# A nanobody against a helical face of an LprI domain

A surface that mixes charged and oily side chains poses an awkward problem, because a binder must cover the nonpolar parts without stranding a charge away from water. The target here, a lysozyme inhibitor LprI N-terminal domain-containing protein from Solirubrobacter, offered such a surface on its helices. All structures and binding effects below are model predictions and should not be taken as experimental results.

Target sequence: MRWCALVLGLIVVGCGGPDREAFVREANTACRDRAAGQEALGALPTDELLDASTKLYEQELARLKALEPPEKDRAAHARWVRANAEVVEAWRRYAADADSRAARERVLVRFDRAAELAGELGLSQCDG

Starting nanobody sequence: EVQLVESGGGLVQAGGSLRLSCVASGIDIRLNPMAWYRQPPGNERDWVATILISITQYADSVKGRFTVSRDNAKNTLYLQMNSLEPEDTATYYCWDGDDDIWGQGTLVTVSS

In silico complex, binder last:
């Protein structure tokens, strides 16, 4: 059990956001849920498959933004969130132009960058 | 020129496992839609599994037993087949969906 203390005239932050173990667990859960959702899509037509997959990445991004990393990981988390926003945008473009090989390639490039940043954060379910 | 070469087939007892490989040249298997099909003796070619970007799909008959994956450095597609049954006996083919190119196939025989 952790106790928080408020000192008069000075705020002492003795408890706060999640520790690194909670951050890693919650991040990995978000990535695992997105991957599981994609696997569960079944035999949808291509346009519906791409739209549904885009929604899963949008949902993942919202969860990643809501995470509270430890202070030492704040900058890396912000970079990772920005990279995942680029993945979402790439999926939206691919869903809007399903025949475009260039749009598919853009998804892969953005995914690889996001995966690299996840690896730097130690997020084994998000790094590839 | 696009070429796909399957390997890893053979004789295995029911309940066993095999991993098939499909080595691709002339394409990037991460970028092209890729699939596994199989043709049981005397029957038509049946769809087994597809991989497109990060999306995988499986025929109901193999779901939970088979897993498709890639090794990007080797430009190789895999089919891990577990809990094999005699009805899995077939020639297995790798397919490139963008170019509509097939490999030569690899025979899997599952004995009871």
């Amino acid at each position: 059990m952790r106790w928080c203390a408020l000192v008069l005239g000075l705020i002492v932050v003795g408890c706060g956001g999640p520790d690194r173990e909670a951050f890693v667990r919650e991040a990995n859960t978000a990535c695992r849920d997105r991957a599981a959702g994609q696997e569960a899509l079944g035999a949808l037509p291509t346009d519906e498959l791409l739209d549904a997959s885009t929604k899963l990445y949008e949902q993942e991004l919202a969860r990643l933004k809501a995470l509270e990393p430890p202070e030492k990981d704040r900058a890396a988390h912000a970079r990772w969130v920005r990279a995942n926003a680029e993945v979402v945008e790439a999926w939206r473009r691919y869903a809007a132009d399903a025949d475009s090989r260039a749009a598919r390639e853009r998804v892969l490039v953005r995914f690889d960058r996001a995966a690299e940043l996840a690896g730097e954060l130690g997020l084994s379910q998000c790094d590839g | 020129e696009v070429q796909l070469v399957e390997s890893g087939g053979g004789l295995v007892q029911a309940g066993g496992s095999l991993r098939l490989s499909c080595v691709a040249s002339g394409i990037d298997i991460r970028l092209n839609p890729m699939a596994w099909y199989r043709q049981p003796p005397g029957n038509e070619r049946d769809w087994v599994a597809t991989i497109l970007i990060s999306i995988t799909q499986y025929a109901d008959s193999v779901k939970g037993r088979f897993t498709v994956s890639r090794d990007n450095a080797k430009n190789t597609l895999y089919l891990q087949m577990n809990s094999l049954e005699p009805e899995d006996t077939a020639t297995y083919y790798c397919w490139d969906g963008d170019d509509d190119i097939w490999g030569q196939g690899t025979l899997v025989t599952v004995s009871s």

Residues are numbered sequentially along each chain, not by an antibody scheme. Each variant carried one replacement in the binder and was compared with the baseline, the best design up to that point.

## The three CDRs and their helical partners

The variant with asparagine in place of Asp98, in CDR3, showed reduced predicted binding. The aspartate had formed salt bridges with the target's Arg101 and Arg104, whereas asparagine kept only a hydrogen bond to Arg104. The side chains are nearly the same size, so the missing charge was the likely cause.

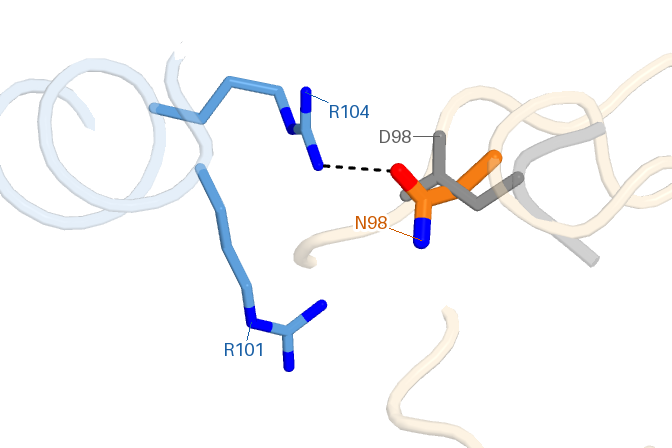
Asparagine in place of Asp98 near target Arg101 and Arg104, with the old side chain gray, the new one orange and the target's residues blue. In every panel, a dashed line is a polar contact in that particular model; the text counts only contacts that most of the models share.

With phenylalanine in place of Asn32, in CDR1, engagement was predicted to be preserved. A hydrogen bond to the target's Arg101 gave way to packing against the same residue. Arginine can accommodate polar and aromatic partners alike, which may explain the even trade. Asn32 stayed.

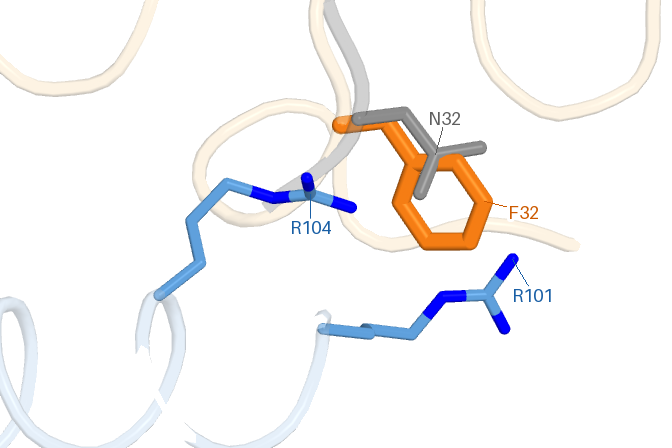
Phenylalanine in place of Asn32, with target Arg101 and Arg104.

Alanine in place of Ser54, in CDR2, was classed as preserving predicted affinity. Hydrogen bonds to the target's Gln38 and Tyr57 disappeared, and the methyl group rested against its Phe111. Bonds that merely substitute for bonds to water often contribute little, as may have happened here. Serine was kept.

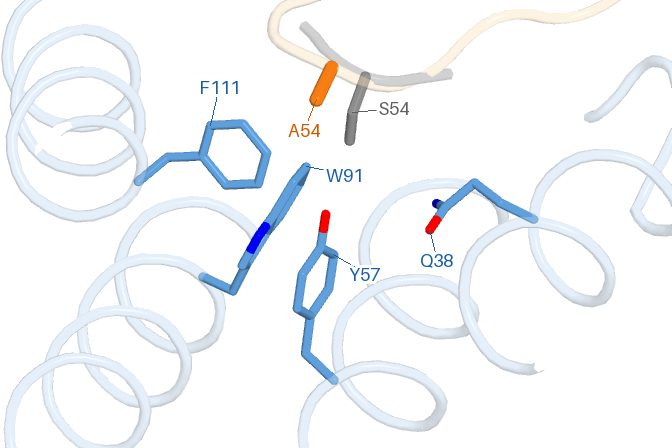
Alanine in place of Ser54, with target Gln38, Tyr57, Trp91 and Phe111.

The binder bearing isoleucine in place of Arg30, in CDR1, was predicted to stick less well than the baseline. Isoleucine still lay against the target's Leu108 but could not reproduce arginine's salt bridge with Asp112, and binder Leu31 lost its packing with target Arg104. Nonpolar contact alone was apparently insufficient.

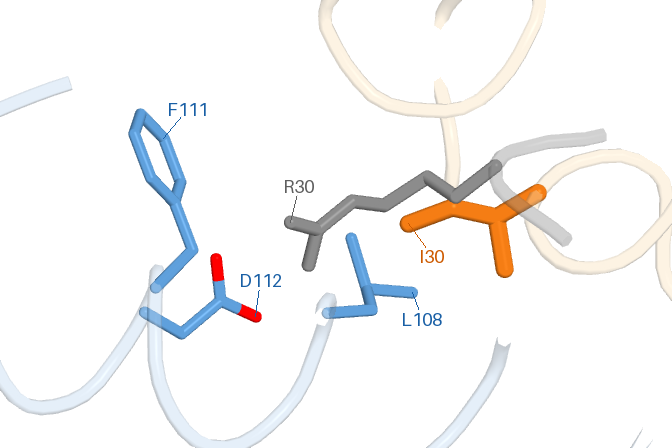
Isoleucine in place of Arg30, with target Leu108, Phe111 and Asp112.

With asparagine in place of Gln57, in CDR2, the target was expected to be held equally tightly. The shorter amide still hydrogen-bonded to the backbone of target Gly42 and touched both Gly42 and Leu49, so little had changed. Glutamine remained.

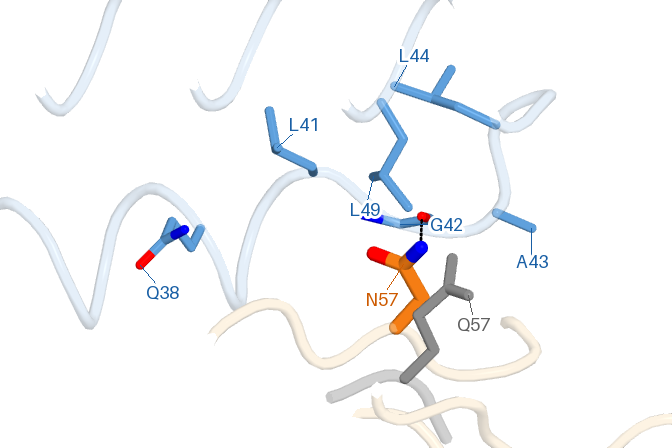
Asparagine in place of Gln57, with target residues including Gly42 and Leu49.

The variant with tyrosine in place of Asp98 showed weaker computed binding. The ring only grazed target Arg104, and the salt bridges vanished. Binder Asn32 also lost its bond to Arg101, and binder Ile53 its contact with Arg104, suggesting that the aspartate helped position these arginines for other partners.

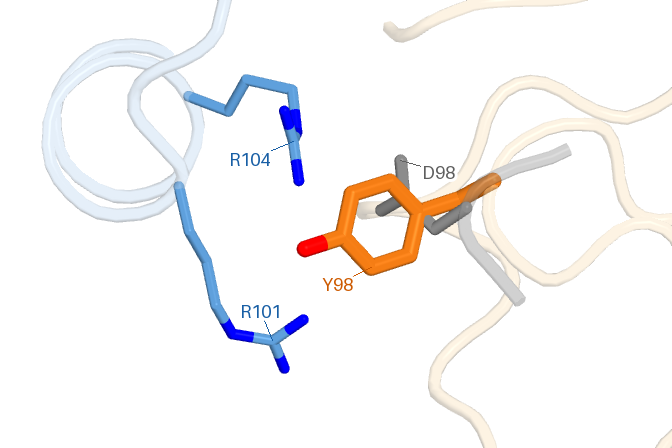
Tyrosine in place of Asp98, with target Arg101 and Arg104.

Aspartate in place of Leu31, in CDR1, was predicted to impair engagement severely. Leucine had nestled among the target's Arg101, Arg104, Glu105 and Leu108, with a backbone hydrogen bond to Arg104. The variant could not be placed reliably, so its contacts were unknown. Plausibly, a carboxylate was a poor match for the hydrocarbon stems of those side chains and was repelled by Glu105.

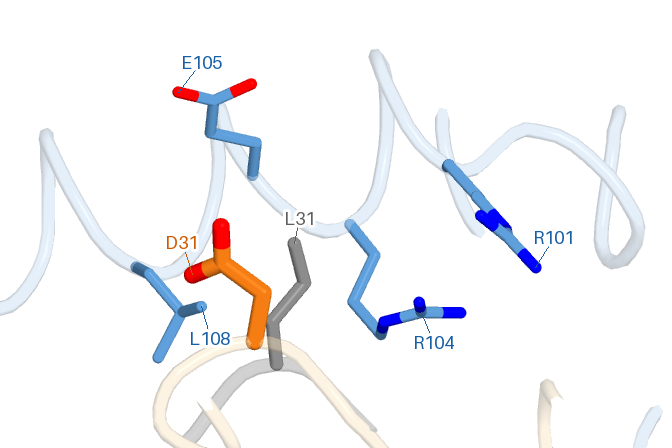
Aspartate in place of Leu31, with target Arg101, Arg104, Glu105 and Leu108.

## CDR2 and the aromatic patch

Serine in place of Gln57 was classed as neutral for predicted affinity. It gave up the hydrogen bond to target Gly42 and the contact with Leu49, merely brushing Gly42 and Ala43, while binder Ile53 gained contact with target Phe111. Either that compensated or the glutamine had contributed little. The baseline stood.

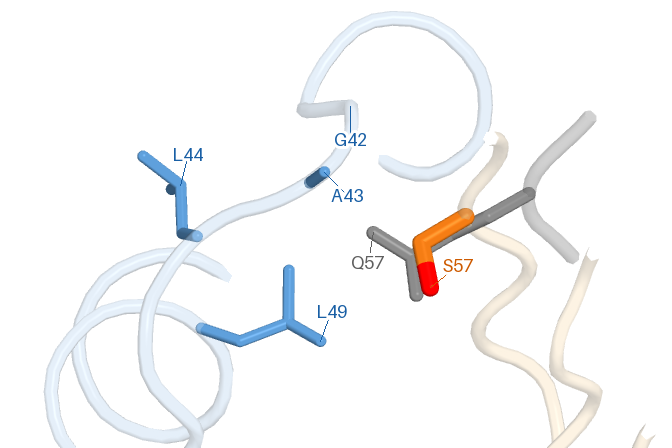
Serine in place of Gln57, with target Gly42, Ala43, Leu44 and Leu49.

The binder bearing aspartate in place of Leu52 was predicted to stick far less well. Leucine had only skimmed the target's Tyr94 and Arg104, and the variant yielded no trustworthy binding geometry. Such light contacts did not explain the loss, although a partly buried charge might have disturbed the loop.

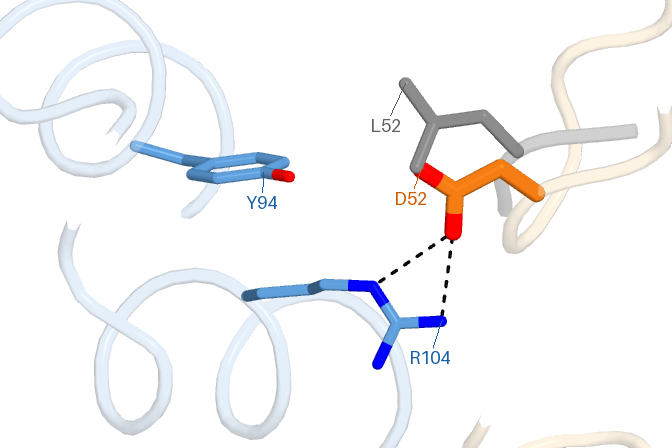
Aspartate in place of Leu52, with target Tyr94 and Arg104.

With leucine in place of Ile53, the target was expected to be held more tightly. Leucine kept isoleucine's contacts with the target's Trp91, Tyr94, Arg104 and Val107, and also reached Leu108. Branching one carbon farther from the backbone probably fitted this largely nonpolar patch better. Leu53 entered the baseline.

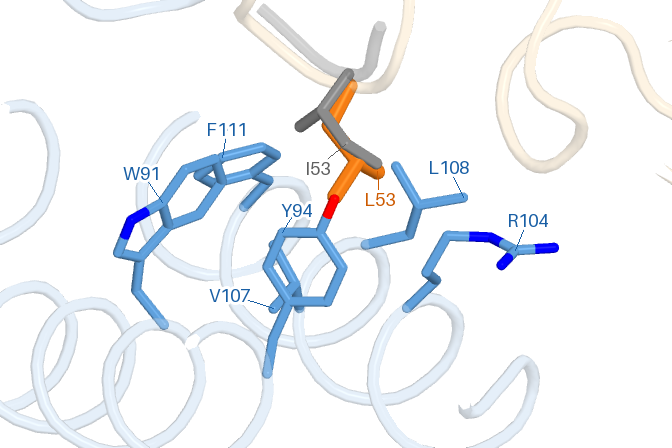
Leucine in place of Ile53, with target Trp91, Tyr94, Arg104, Val107, Leu108 and Phe111.

## Around the target's arginines

The variant with phenylalanine in place of Leu31 showed reduced predicted binding. It retained the backbone bond to target Arg104 and contact with Arg101 and Glu105, but no longer fitted against Arg104 or Leu108. New contacts from binder Trp47 to target Ala43 and from binder Ile55 to target Ser53 did not make up for this. The flat ring was probably the wrong shape.

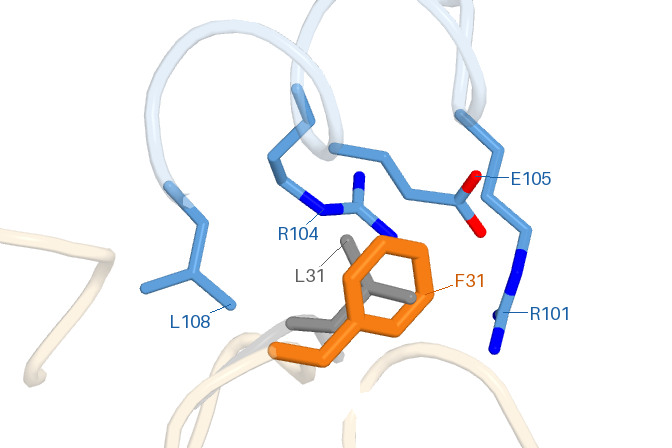
Phenylalanine in place of Leu31, with target Arg101, Arg104, Glu105 and Leu108.

With lysine in place of Ser54, engagement was predicted to hold steady. Like serine in this baseline, lysine touched target Phe111, but it exchanged the Tyr57 hydrogen bond for one to the backbone of Gly128 and approached the like-charged Arg34. Binder Pro33, Trp47 and Leu53 gained contacts with target Arg104, Ala43 and Phe111, respectively. Gains and penalties may have cancelled, and serine stayed.

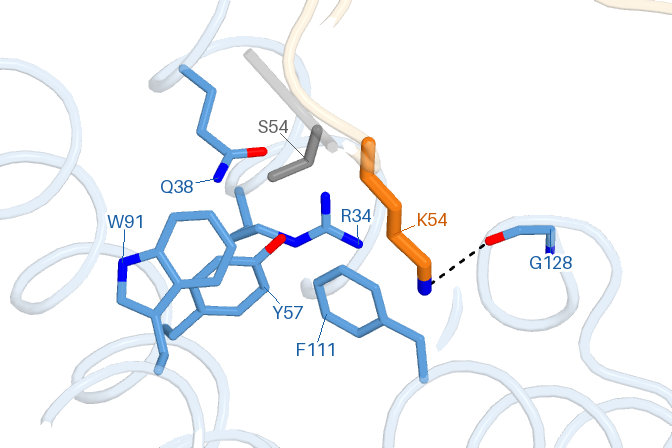
Lysine in place of Ser54, with target residues including Arg34, Tyr57, Phe111 and Gly128.

Tryptophan in place of Asp98 was classed as sharply lowering predicted affinity. The indole lay against the target's Asp99, Arg101 and Arg104 without salt bridges, and the binder shifted. Binder Asn32 lost its bond to Arg101, Leu53 its contact with Arg104, and Gln57 a bond to the target's Leu44 backbone. Bulk seemed to compound the loss of charge.

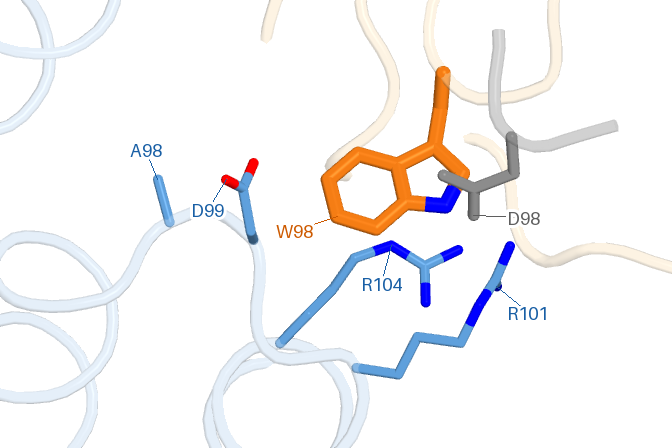
Tryptophan in place of Asp98, with target Ala98, Asp99, Arg101 and Arg104.

The binder bearing valine in place of Leu52 was predicted to stick better than the baseline. Leucine had by now settled against target Arg104, whereas valine only skimmed it and Tyr94. Binder Pro33 gained contact with Arg104, while Ser54 lost contact with target Phe111 and Gln57 its bond to the Leu44 backbone. These changes did not clearly explain the gain, though a smaller nonpolar residue may have let its neighbours settle. Val52 joined Leu53 in the baseline.

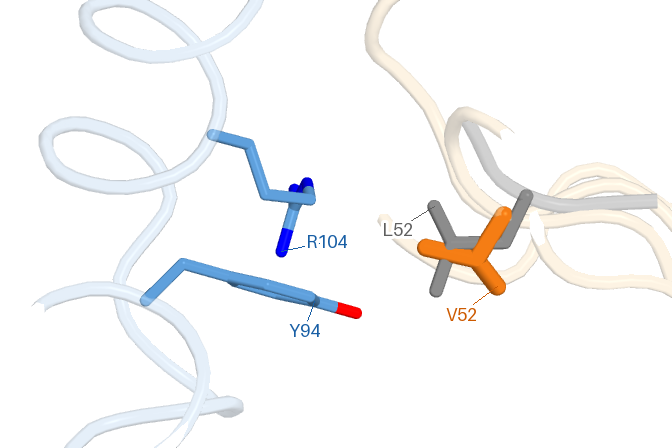
Valine in place of Leu52, with target Tyr94 and Arg104.

## The CDR2 and CDR1 surfaces

With asparagine in place of Ser54, the target was expected to be held about as tightly. The amide kept the bond to target Tyr57, added one to Gln38 and touched Phe111. Binder Gln57 gained bonds to the backbone of target Gly42 and Leu44, but Leu53 lost contact with target Trp91. Extra hydrogen bonds brought no evident net benefit, and serine was retained.

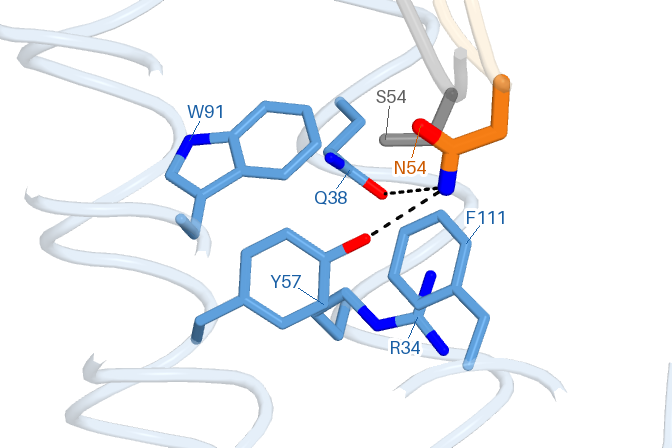
Asparagine in place of Ser54, with target Arg34, Gln38, Tyr57, Trp91 and Phe111.

The variant with glutamine in place of Leu53 showed greatly reduced predicted binding. Of leucine's packing partners on the target, only Trp91 remained, and binder Ser54 lost its bond to target Tyr57. A new hydrogen bond to the target's Arg104 backbone was apparently poor payment for putting an amide in an oily patch.

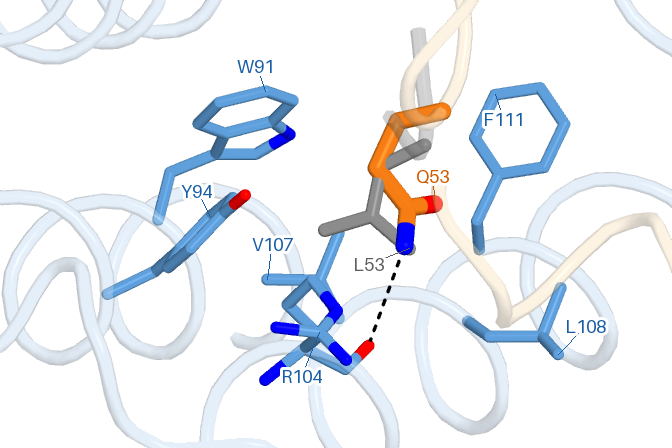
Glutamine in place of Leu53, with target Trp91, Tyr94, Arg104, Val107, Leu108 and Phe111.

With valine in place of Leu31, engagement was predicted to be maintained. Valine stopped packing against target Arg104 but kept the backbone bond to it and the contacts with Arg101, Glu105 and Leu108. Binder Ser54 regained target Phe111, and Gln57 its bond to the Leu44 backbone. Since phenylalanine had lost Leu108, that contact may have made the difference. Leucine stayed.

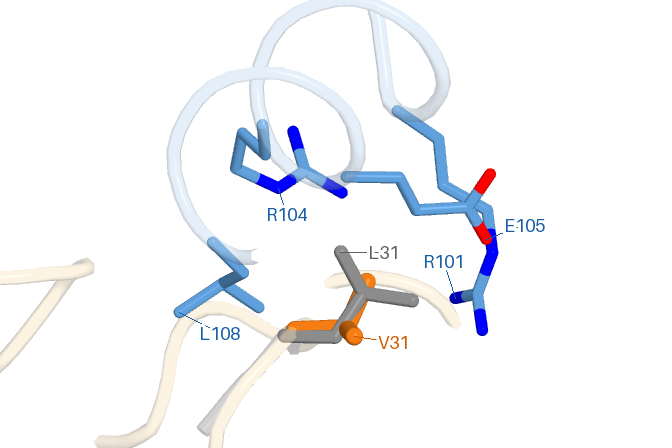
Valine in place of Leu31, with target Arg101, Arg104, Glu105 and Leu108.

Serine in place of Thr56, in CDR2, was classed as preserving predicted affinity. Threonine had only brushed the target's Glu39, Gly42 and Leu49, and serine brushed Gly42 alone. The methyl group seemed dispensable, and the baseline was unchanged.

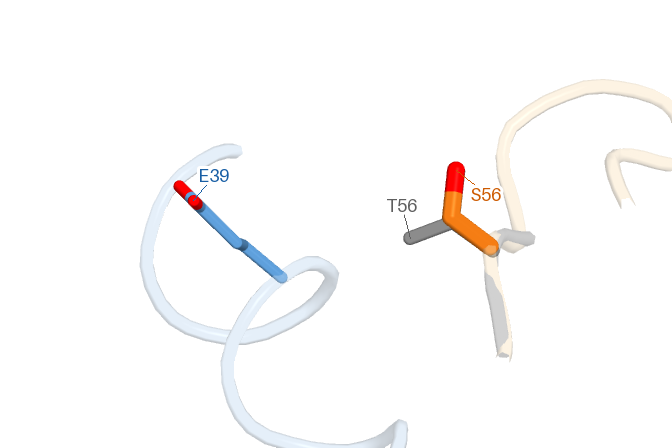
Serine in place of Thr56, with target Glu39.

## The whole interface

The best design carried valine in place of Leu52 and leucine in place of Ile53. It was predicted to bind far better than the starting nanobody, with a confidently modelled interface.

Final sequence: EVQLVESGGGLVQAGGSLRLSCVASGIDIRLNPMAWYRQPPGNERDWVATIVLSITQYADSVKGRFTVSRDNAKNTLYLQMNSLEPEDTATYYCWDGDDDIWGQGTLVTVSS

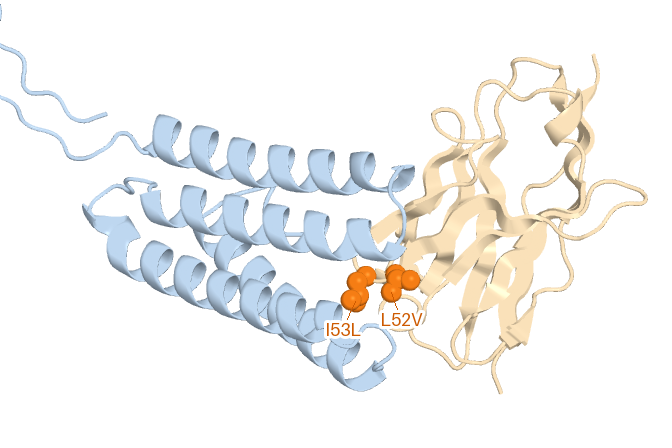
The final complex, with the target pale blue, the binder pale orange and the side chains that differ from the start as orange spheres.

The predictions favored a nonpolar centre flanked by matched charges. Binder position 53 did best with leucine against the target's Trp91, Tyr94, Val107, Leu108 and the stem of Arg104. Position 52 favored valine, and position 31 a leucine or valine reaching target Leu108. On the flanks, the predictions favored aspartate at 98 for target Arg101 and Arg104, and arginine at 30 for target Asp112.

Binder positions 32, 54, 56 and 57 tolerated the replacements tried, while Pro33 and Ile55 made contacts but went untested. The changes to avoid, by these predictions, were aspartate at 31 or 52, a polar amide at 53, an aromatic ring at 31 or 98, and removal of the charge at 30 or 98.